Substitutions in an antibody Fv designed against the Sog VWFC domain

The target is a VWFC domain from Sog, a dorsal-ventral patterning protein of Drosophila melanogaster. The site spans strands and loops rich in hydrophobic side chains, together with a lysine on a helix. All structures and binding effects described here are computed, and none has been measured.

Target sequence: TECQFGKVLRELGSTWYADLGPPFGVMYCIKCECVAIPKKRRIVARVQCRNIKNECPPAKCDDPISLPGKCCKTCP

Starting Fv: VH: QITLKESGPTLVKPTQTLTLTCSFSGFSLSELFLYLGWIRQPPGKALEWLALISRDDDTEHTTSLKTRLTISKDTSKNQVVLTMTNMDPVDTATYYCARTFSFEAAGFTAIDIWGQGTTVTVSS VL: ELVLTQPPSVSAAPGQKVTISCSGSSSNIGRSSVSWYQQLPGTAPKLLIYDDSKRLSGIPDRFSGSKSGTSATLGITGLQTGDEADYYCGTVDHSLNSDVFGGGTELTVL

Folding the sequences together gives this model.
């Protein structure tokens, strides 16, 4: 029981950042998880994705920047 | 090279059913975050989203037209079909096929490839 | 009765800057990413900005996007006559469970 995302098989409980391929590439603010969903007589693996921007720690400066490969803004 | 090409009638009469076909090439509708769908634009007016379909035949339709729209696909032919019943002159528009990347629960959507559009006139 | 509100038109001289606003609500812009589309006369729209502020590859950096609260803004600096187009914002509306577009803004370069 696994989830497929792109070319990659993902174990139940694993998490990853969504790789959409061209033209967008990896979306570092979209975190996906392979979850078990009960359906009547069986368990089905399903990918669920969420936006994690609101999980970023507050920046400690007046003008934080966005870095490639990072969802959360950082201070220089 | 990714292409989307709309086809179907350019003139329909009021009350008739419109059937539009989108033929796509250069990609497969095989990813859970990819959708094909339709957007229309009446002459001189704004874009209006109509419907989407996923690889697994999950569909969404704009609420105001939900009872008139059906979207389906034939993956063996790389085609998506929009059917719209009870056409009226106000439905005169250019209809675009489009490819959307979407994670609705994460609030992400982006339409990266648009077809050329096909203009449909509804007139008696 | 558009869910997303844009000014109908904006204009400025070549070389100047304009901004185009897109006002929404907590059910759309407030929780969902914003994309911006350019529609040159007689053509299909094309994607410029996604995920609020990211430029699609090949889009000049004089195009920028930002979001604050329930409003989004497209900025265009160094205006060129080739920028004359209609511009649309788009996002997901969670109350409607659908994609929505703004009403569009006609940019004139004078």
């Amino acid at each position: 029981t696994e989830c497929q995302f792109g070319k990659v098989l993902r174990e139940l409980g694993s998490t990853w950042y969504a790789d959409l391929g061209p033209p967008f590439g990896v979306m570092y603010c979209i975190k996906c998880e392979c979850v078990a969903i009960p359906k009547k007589r069986r368990i089905v693996a399903r990918v669920q994705c969420r936006n994690i921007k609101n999980e970023c720690p507050p920046a400690k400066c007046d003008d934080p920047i966005s870095l490639p490969g990072k969802c959360c803004k950082t201070c220089p | 090279q990714i292409t989307l090409k709309e086809s179907g009638p350019t003139l329909v009469k009021p009350t008739q059913t419109l059937t539009l076909t989108c033929s796509f090439s250069g990609f497969s509708l095989s990813e859970l975050f990819l959708y094909l769908g339709w957007i229309r634009q009446p002459p001189g007016k704004a874009l209006e989203w109509l419907a989407l379909i996923s690889r697994d035949d999950d569909t969404e339709h704009t609420t105001s037209l939900k009872t008139r729209l059906t979207i389906s696909k034939d993956t063996s032919k790389n085609q998506v079909v929009l059917t719209m019943t009870n056409m009226d002159p106000v439905d005169t528009a250019t209809y675009y096929c489009a490819r959307t990347f979407s994670f609705e629960a994460a609030g992400f959507t982006a339409i990266d490839i648009w077809g050329q559009g096909t203009t449909v006139t509804v007139s008696s | 009765e558009l869910v997303l509100t844009q000014p109908p038109s904006v204009s400025a001289a070549p070389g100047q800057k304009v901004t185009i606003s897109c006002s929404g609500s907590s059910s759309n812009i407030g929780r969902s990413s914003v994309s911006w589309y350019q529609q040159l006369p007689g053509t299909a729209p094309k994607l410029l900005i996604y995920d609020d502020s990211k430029r699609l590859s090949g889009i000049p950096d004089r195009f920028s996007g930002s979001k604050s609260g329930t409003s989004a803004t497209l900025g265009i600096t160094g205006l060129q006559t080739g920028d004359e187009a209609d511009y649309y914002c788009g996002t997901v509306d969670h109350s409607l469970n659908s994609d929505v577009f703004g009403g569009g803004t006609e940019l004139t370069v004078l």

Binder residues are marked HC (heavy chain) or LC (light chain), and unmarked residues belong to Sog. Numbering runs sequentially along each chain and follows no antibody scheme. At the start, CDR-H1 lies near Sog F5 and G6, CDR-H3 reaches from L20 and F24 to I30 and N51, and the LC meets P23, F24, M27 and K53. Each step is compared with the baseline, the best design so far.

Step 1, HC F103I in CDR-H3, slightly improves predicted binding and becomes the baseline. The phenylalanine touches F5, A18, L20, I30 and C49, while isoleucine keeps only I30 and C49. In exchange, HC A106 reaches I30, HC F108 reaches F24 and HC E31 settles against G6. The smaller hydrophobic side chain may let the surrounding loops fit more closely.

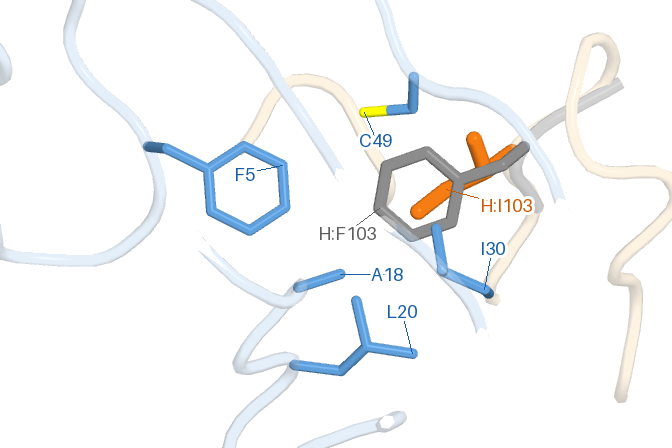
HC F103I, with the old side chain in gray, the new one in orange and Sog F5, A18, L20, I30 and C49 in blue. Here and below, any dashes link polar atoms that lie close in one sampled model; only those that persist from model to model count as bonds in the text.

Step 2, HC E31G in CDR-H1, ranks far lower and is dropped. The glutamate rests against G6 and hydrogen-bonds to its backbone, whereas glycine makes no lasting contact. HC L32 also loses V47. Removing a polar anchor while adding flexibility probably loosens this loop.

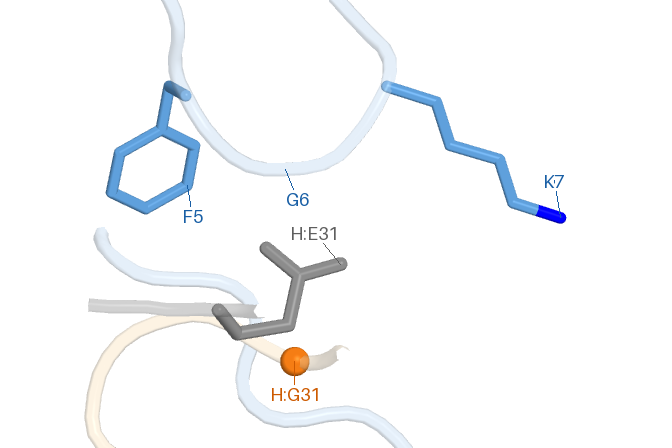
HC E31G beside Sog F5, G6 and K7.

In step 3, HC F101Y in CDR-H3 is predicted to impair binding, so the baseline stands. Tyrosine keeps L20 and F24 but loses P23. Farther away, HC E31 separates from G6 and HC L32 from F5, suggesting that accommodating the added hydroxyl shifts the Fv at the expense of CDR-H1.

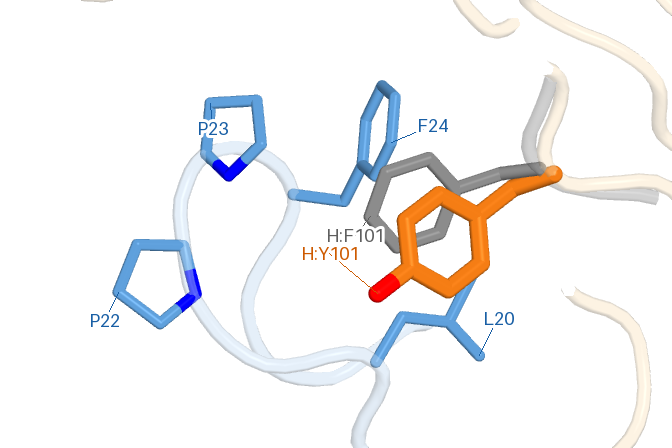
HC F101Y with Sog L20, P22, P23 and F24.

Step 4, HC R55K in CDR-H2, is expected to reduce affinity sharply and is discarded. Neither residue has a steady contact with Sog, so direct contacts do not explain this. HC E31 loses G6 and HC L32 loses V47, which hints that arginine supports the neighboring loop in a way lysine cannot, despite having the same charge.

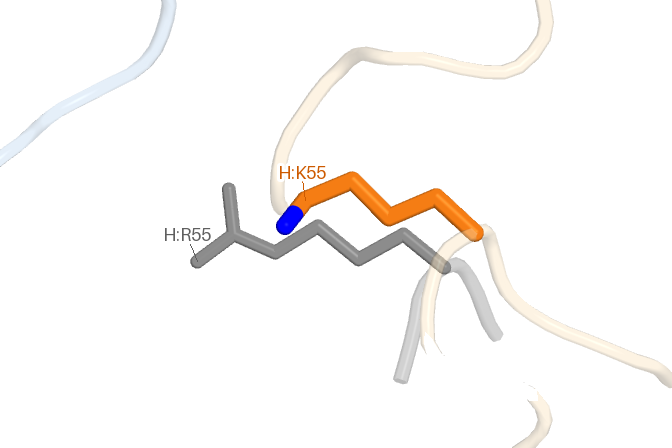
HC R55K, with no Sog residue near enough to draw.

With HC A106L in CDR-H3, step 5 ranks far lower and is set aside. The baseline alanine fits against I30, R50 and N51, and its backbone hydrogen-bonds to N51. The leucine variant cannot be placed reliably on Sog. A likely reason is that this spot has room for little more than a methyl group.

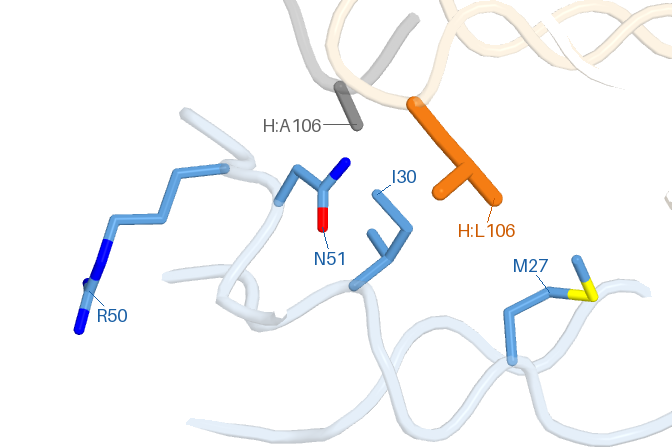
HC A106L with Sog M27, I30, R50 and N51.

Step 6, HC F101V, leaves predicted binding essentially unchanged and is not adopted. Like tyrosine in step 3, valine keeps L20 and F24 and gives up P23, so losing P23 is unlikely to explain the tyrosine result by itself. The position seems to accept a smaller nonpolar group more readily than a longer one with a polar tip.

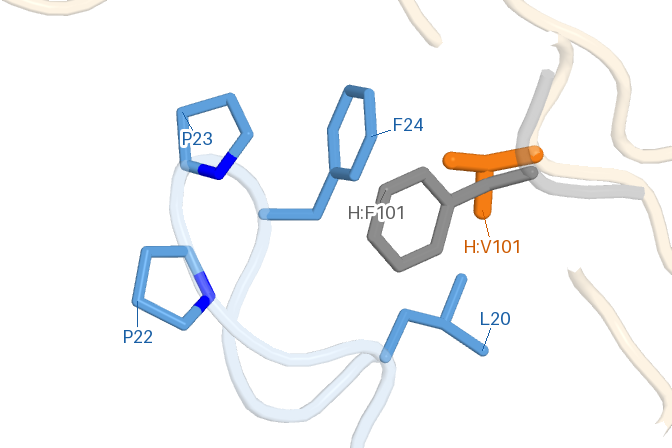
HC F101V with Sog L20, P22, P23 and F24.

Step 7 makes the framework substitution LC Y50M, which is predicted to bind far worse and is dropped. The tyrosine lies against F24 and M27, while methionine yields no dependable model of the complex. A flexible chain may be a poor replacement for a broad, rigid ring on this hydrophobic surface.

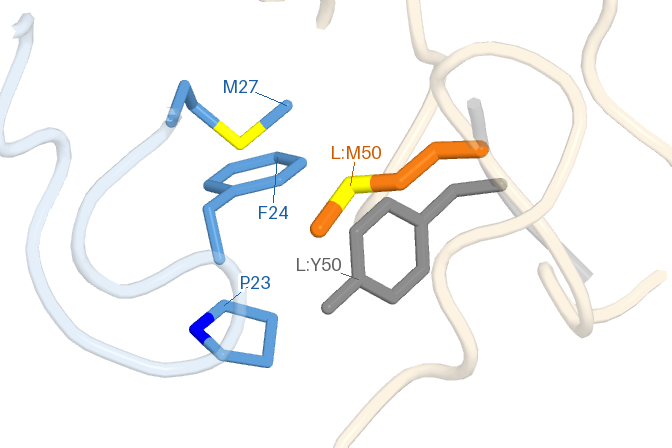
LC Y50M near Sog P23, F24 and M27.

Step 8, HC F33Y in CDR-H1, ranks slightly higher and joins HC F103I in the baseline. Both rings contact F5 and L20. The hydroxyl appears to fit without disturbing that packing, but no new contact accounts for the small gain.

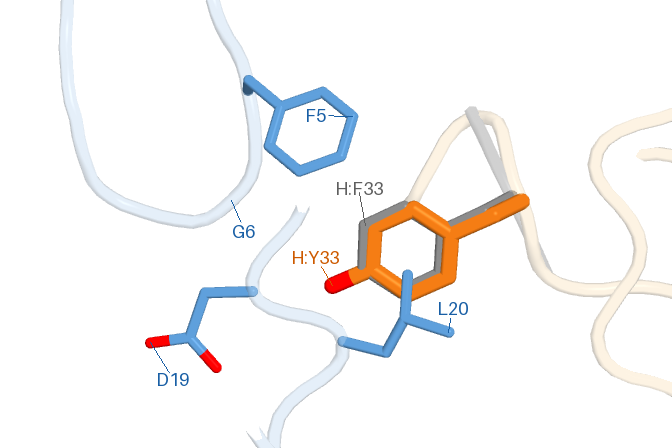
HC F33Y with Sog F5, G6, D19 and L20.

Step 9 combines HC A105S + HC I111T + LC S53D. Predicted binding is about the same, and the baseline stays. In CDR-H3, HC S105 turns a glancing contact with C49 into a hydrogen bond to its backbone, while HC position 111 remains off the target. In CDR-L2, LC D53 grazes K73, and LC D51 gains a salt bridge and a backbone hydrogen bond to K53. These gains may be offset in CDR-H1, where HC E31 loses its hydrogen bond and HC L32 leaves F5 and V47.

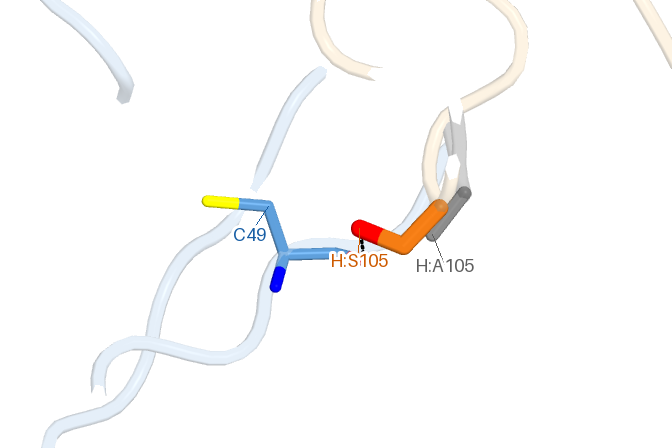
HC A105S beside Sog C49.

Step 10, HC S102R + LC S53D + LC V92L, is expected to enhance affinity, and all three substitutions are carried forward. They lie in CDR-H3, CDR-L2 and CDR-L3, respectively, and none contacts Sog steadily before or after. LC D51 gains a salt bridge to K53, while HC F108 loses F24. The bridge may help, but it also forms in steps 4 and 9 without a net benefit. The effect is probably indirect and cannot be assigned to any one substitution.

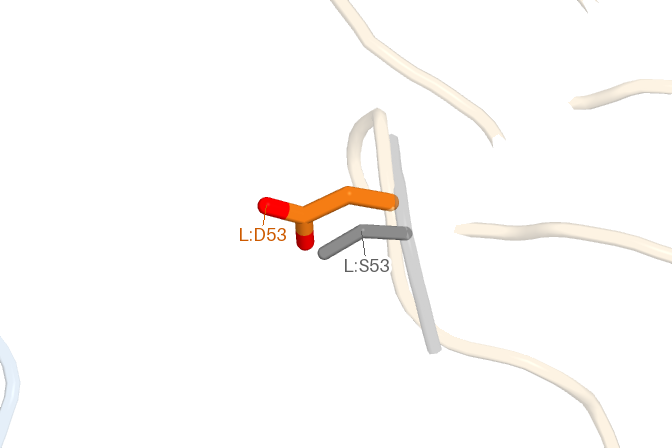
LC S53D, with no Sog residue close enough to show.

In step 11, HC Y33G reduces predicted binding, and tyrosine is retained. Glycine gives up the ring's packing against F5 and L20, and its neighbors HC E31 and HC L32 lose G6 and V47, respectively. Taken with step 8, this suggests that an aromatic ring here both covers hydrophobic surface and steadies CDR-H1.

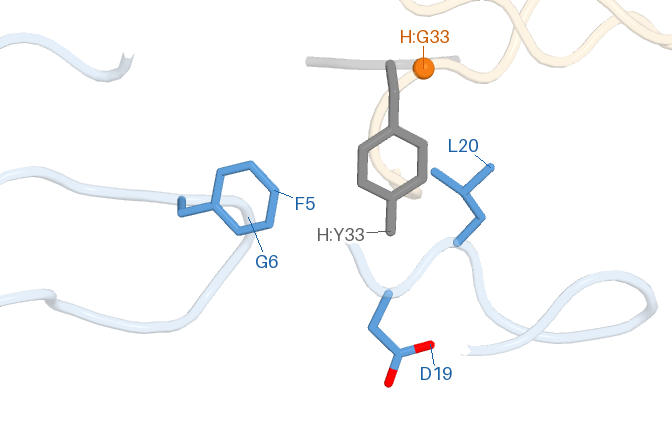
HC Y33G with Sog F5, G6, D19 and L20.

Step 12, HC R99L + HC A106W + HC A110N, all in CDR-H3, ranks far lower and is rejected. In the baseline, HC R99 skims P22 and P23, HC A106 sits against I30, R50 and N51, and HC A110 meets F24. The variant has no reliable bound arrangement. Crowding by tryptophan would agree with step 5, although the lost charge or the polar amide beside F24 could also contribute.

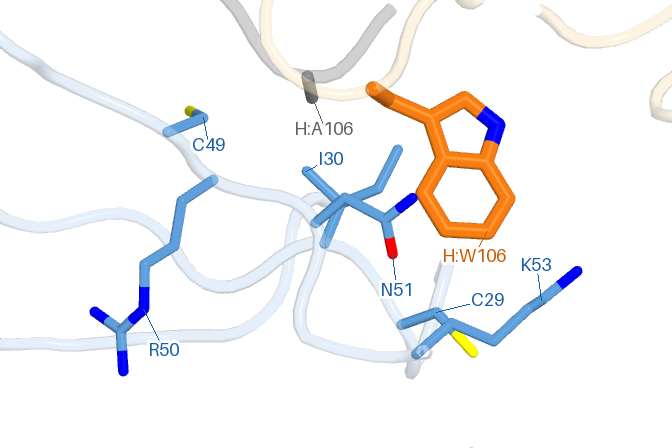
HC A106W among Sog C29, I30, C49, R50, N51 and K53.

Step 13, LC D52W in CDR-L2, is predicted to bind worse and is not kept. Aspartate forms a salt bridge with K53, whereas tryptophan only brushes N51 and K53. The bridge from LC D51 disappears too, and HC A106 loses N51. A large neutral ring apparently cannot make up for charge pairing with this lysine.

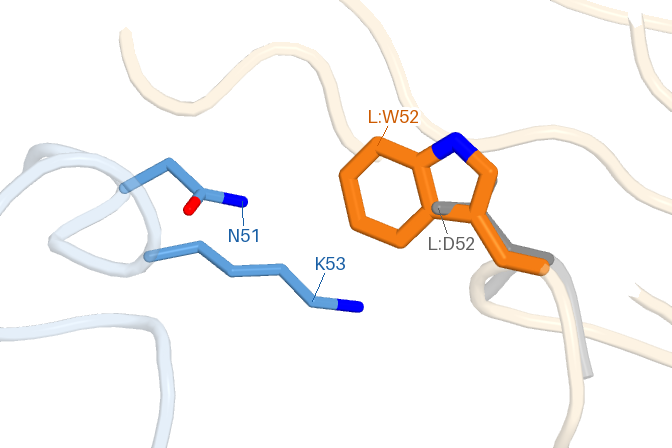
LC D52W beside Sog N51 and K53.

Step 14 tests HC A105S alone and ranks level with the baseline, which keeps its alanine. Light contact with C49 and R50 gives way to a hydrogen bond to the C49 backbone, as seen in step 9. The new bond may only repay the cost of stripping water from the two polar groups.

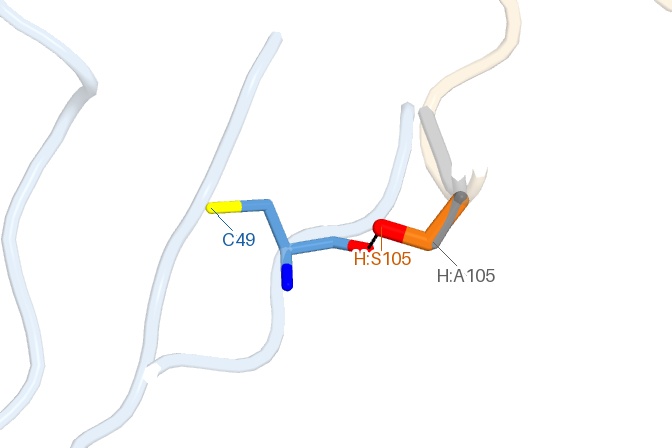
HC A105S next to Sog C49.

In step 15, HC F108I + LC D52W + LC L56M greatly reduces predicted binding, and none is retained. In CDR-H3, HC I108 keeps I30 but no longer reaches L20 or M27. In CDR-L2, LC W52 leans on K53 without a salt bridge, and LC M56 preserves the leucine's contact with P23. LC Y50 also loses M27. Step 13 shows that LC D52W is unfavorable alone, and thinner hydrophobic packing plausibly adds to the cost, though the other two substitutions are not separated.

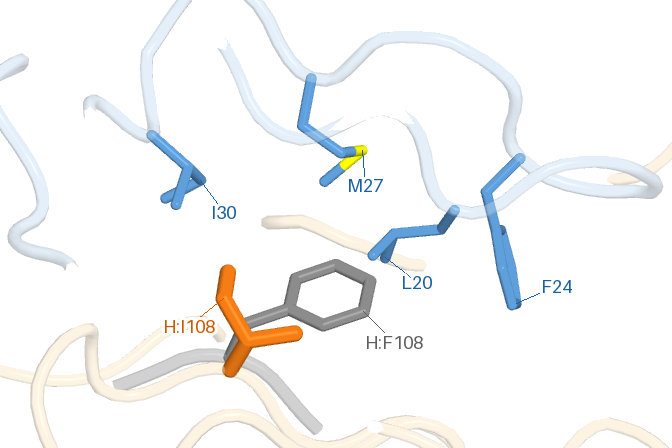
HC F108I with Sog L20, F24, M27 and I30.

Step 16, HC E31G + HC S54D + LC H94K, is predicted to impair binding and leaves the baseline in place. Glycine again removes the hydrogen bond to G6, and HC L32, HC Y33 and HC F101 lose V47, L20 and P23, respectively. HC position 54 in CDR-H2 and LC position 94 in CDR-L3 make no stable contact with Sog in either form. Given step 2, HC E31G is the likeliest cause, but the effects of its partners are unresolved.

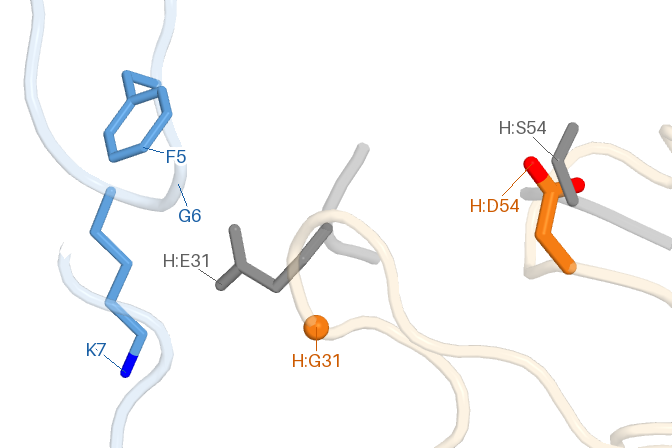
HC E31G + HC S54D with Sog F5, G6 and K7.

The best design overall is the baseline from step 10, which carries HC F33Y + HC S102R + HC F103I + LC S53D + LC V92L. It is predicted to bind far better than the start, and its interface is modelled with confidence.

Final Fv: VH: QITLKESGPTLVKPTQTLTLTCSFSGFSLSELYLYLGWIRQPPGKALEWLALISRDDDTEHTTSLKTRLTISKDTSKNQVVLTMTNMDPVDTATYYCARTFRIEAAGFTAIDIWGQGTTVTVSS VL: ELVLTQPPSVSAAPGQKVTISCSGSSSNIGRSSVSWYQQLPGTAPKLLIYDDDKRLSGIPDRFSGSKSGTSATLGITGLQTGDEADYYCGTLDHSLNSDVFGGGTELTVL

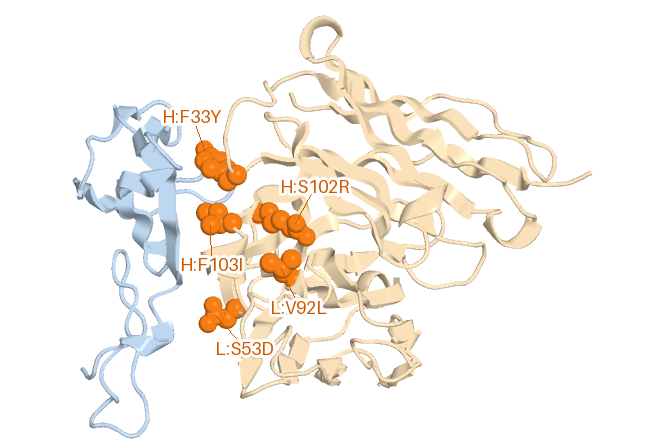
The final complex, with Sog in pale blue, the Fv in pale orange and side chains that differ from the start as orange spheres.

The predictions favor a binder that covers Sog's hydrophobic surface with side chains of matching size. They support a ring at HC 33 against F5 and L20, tyrosine at LC 50 against F24 and M27, and, less certainly, phenylalanine at HC 108 across L20, M27 and I30. Isoleucine has a slight edge over phenylalanine at HC 103, either phenylalanine or valine suits HC 101, and HC 106 is best kept small. Around this core, they favor glutamate at HC 31 for the G6 backbone and aspartates in CDR-L2, especially LC 52, for K53. Away from direct contact, they favor retaining HC R55 and keeping HC R102, LC D53 and LC L92 as a set. The changes they count against include glycine at HC 31 or HC 33, tyrosine at HC 101, bulk at HC 106, methionine at LC 50 and a large neutral ring in place of LC D52.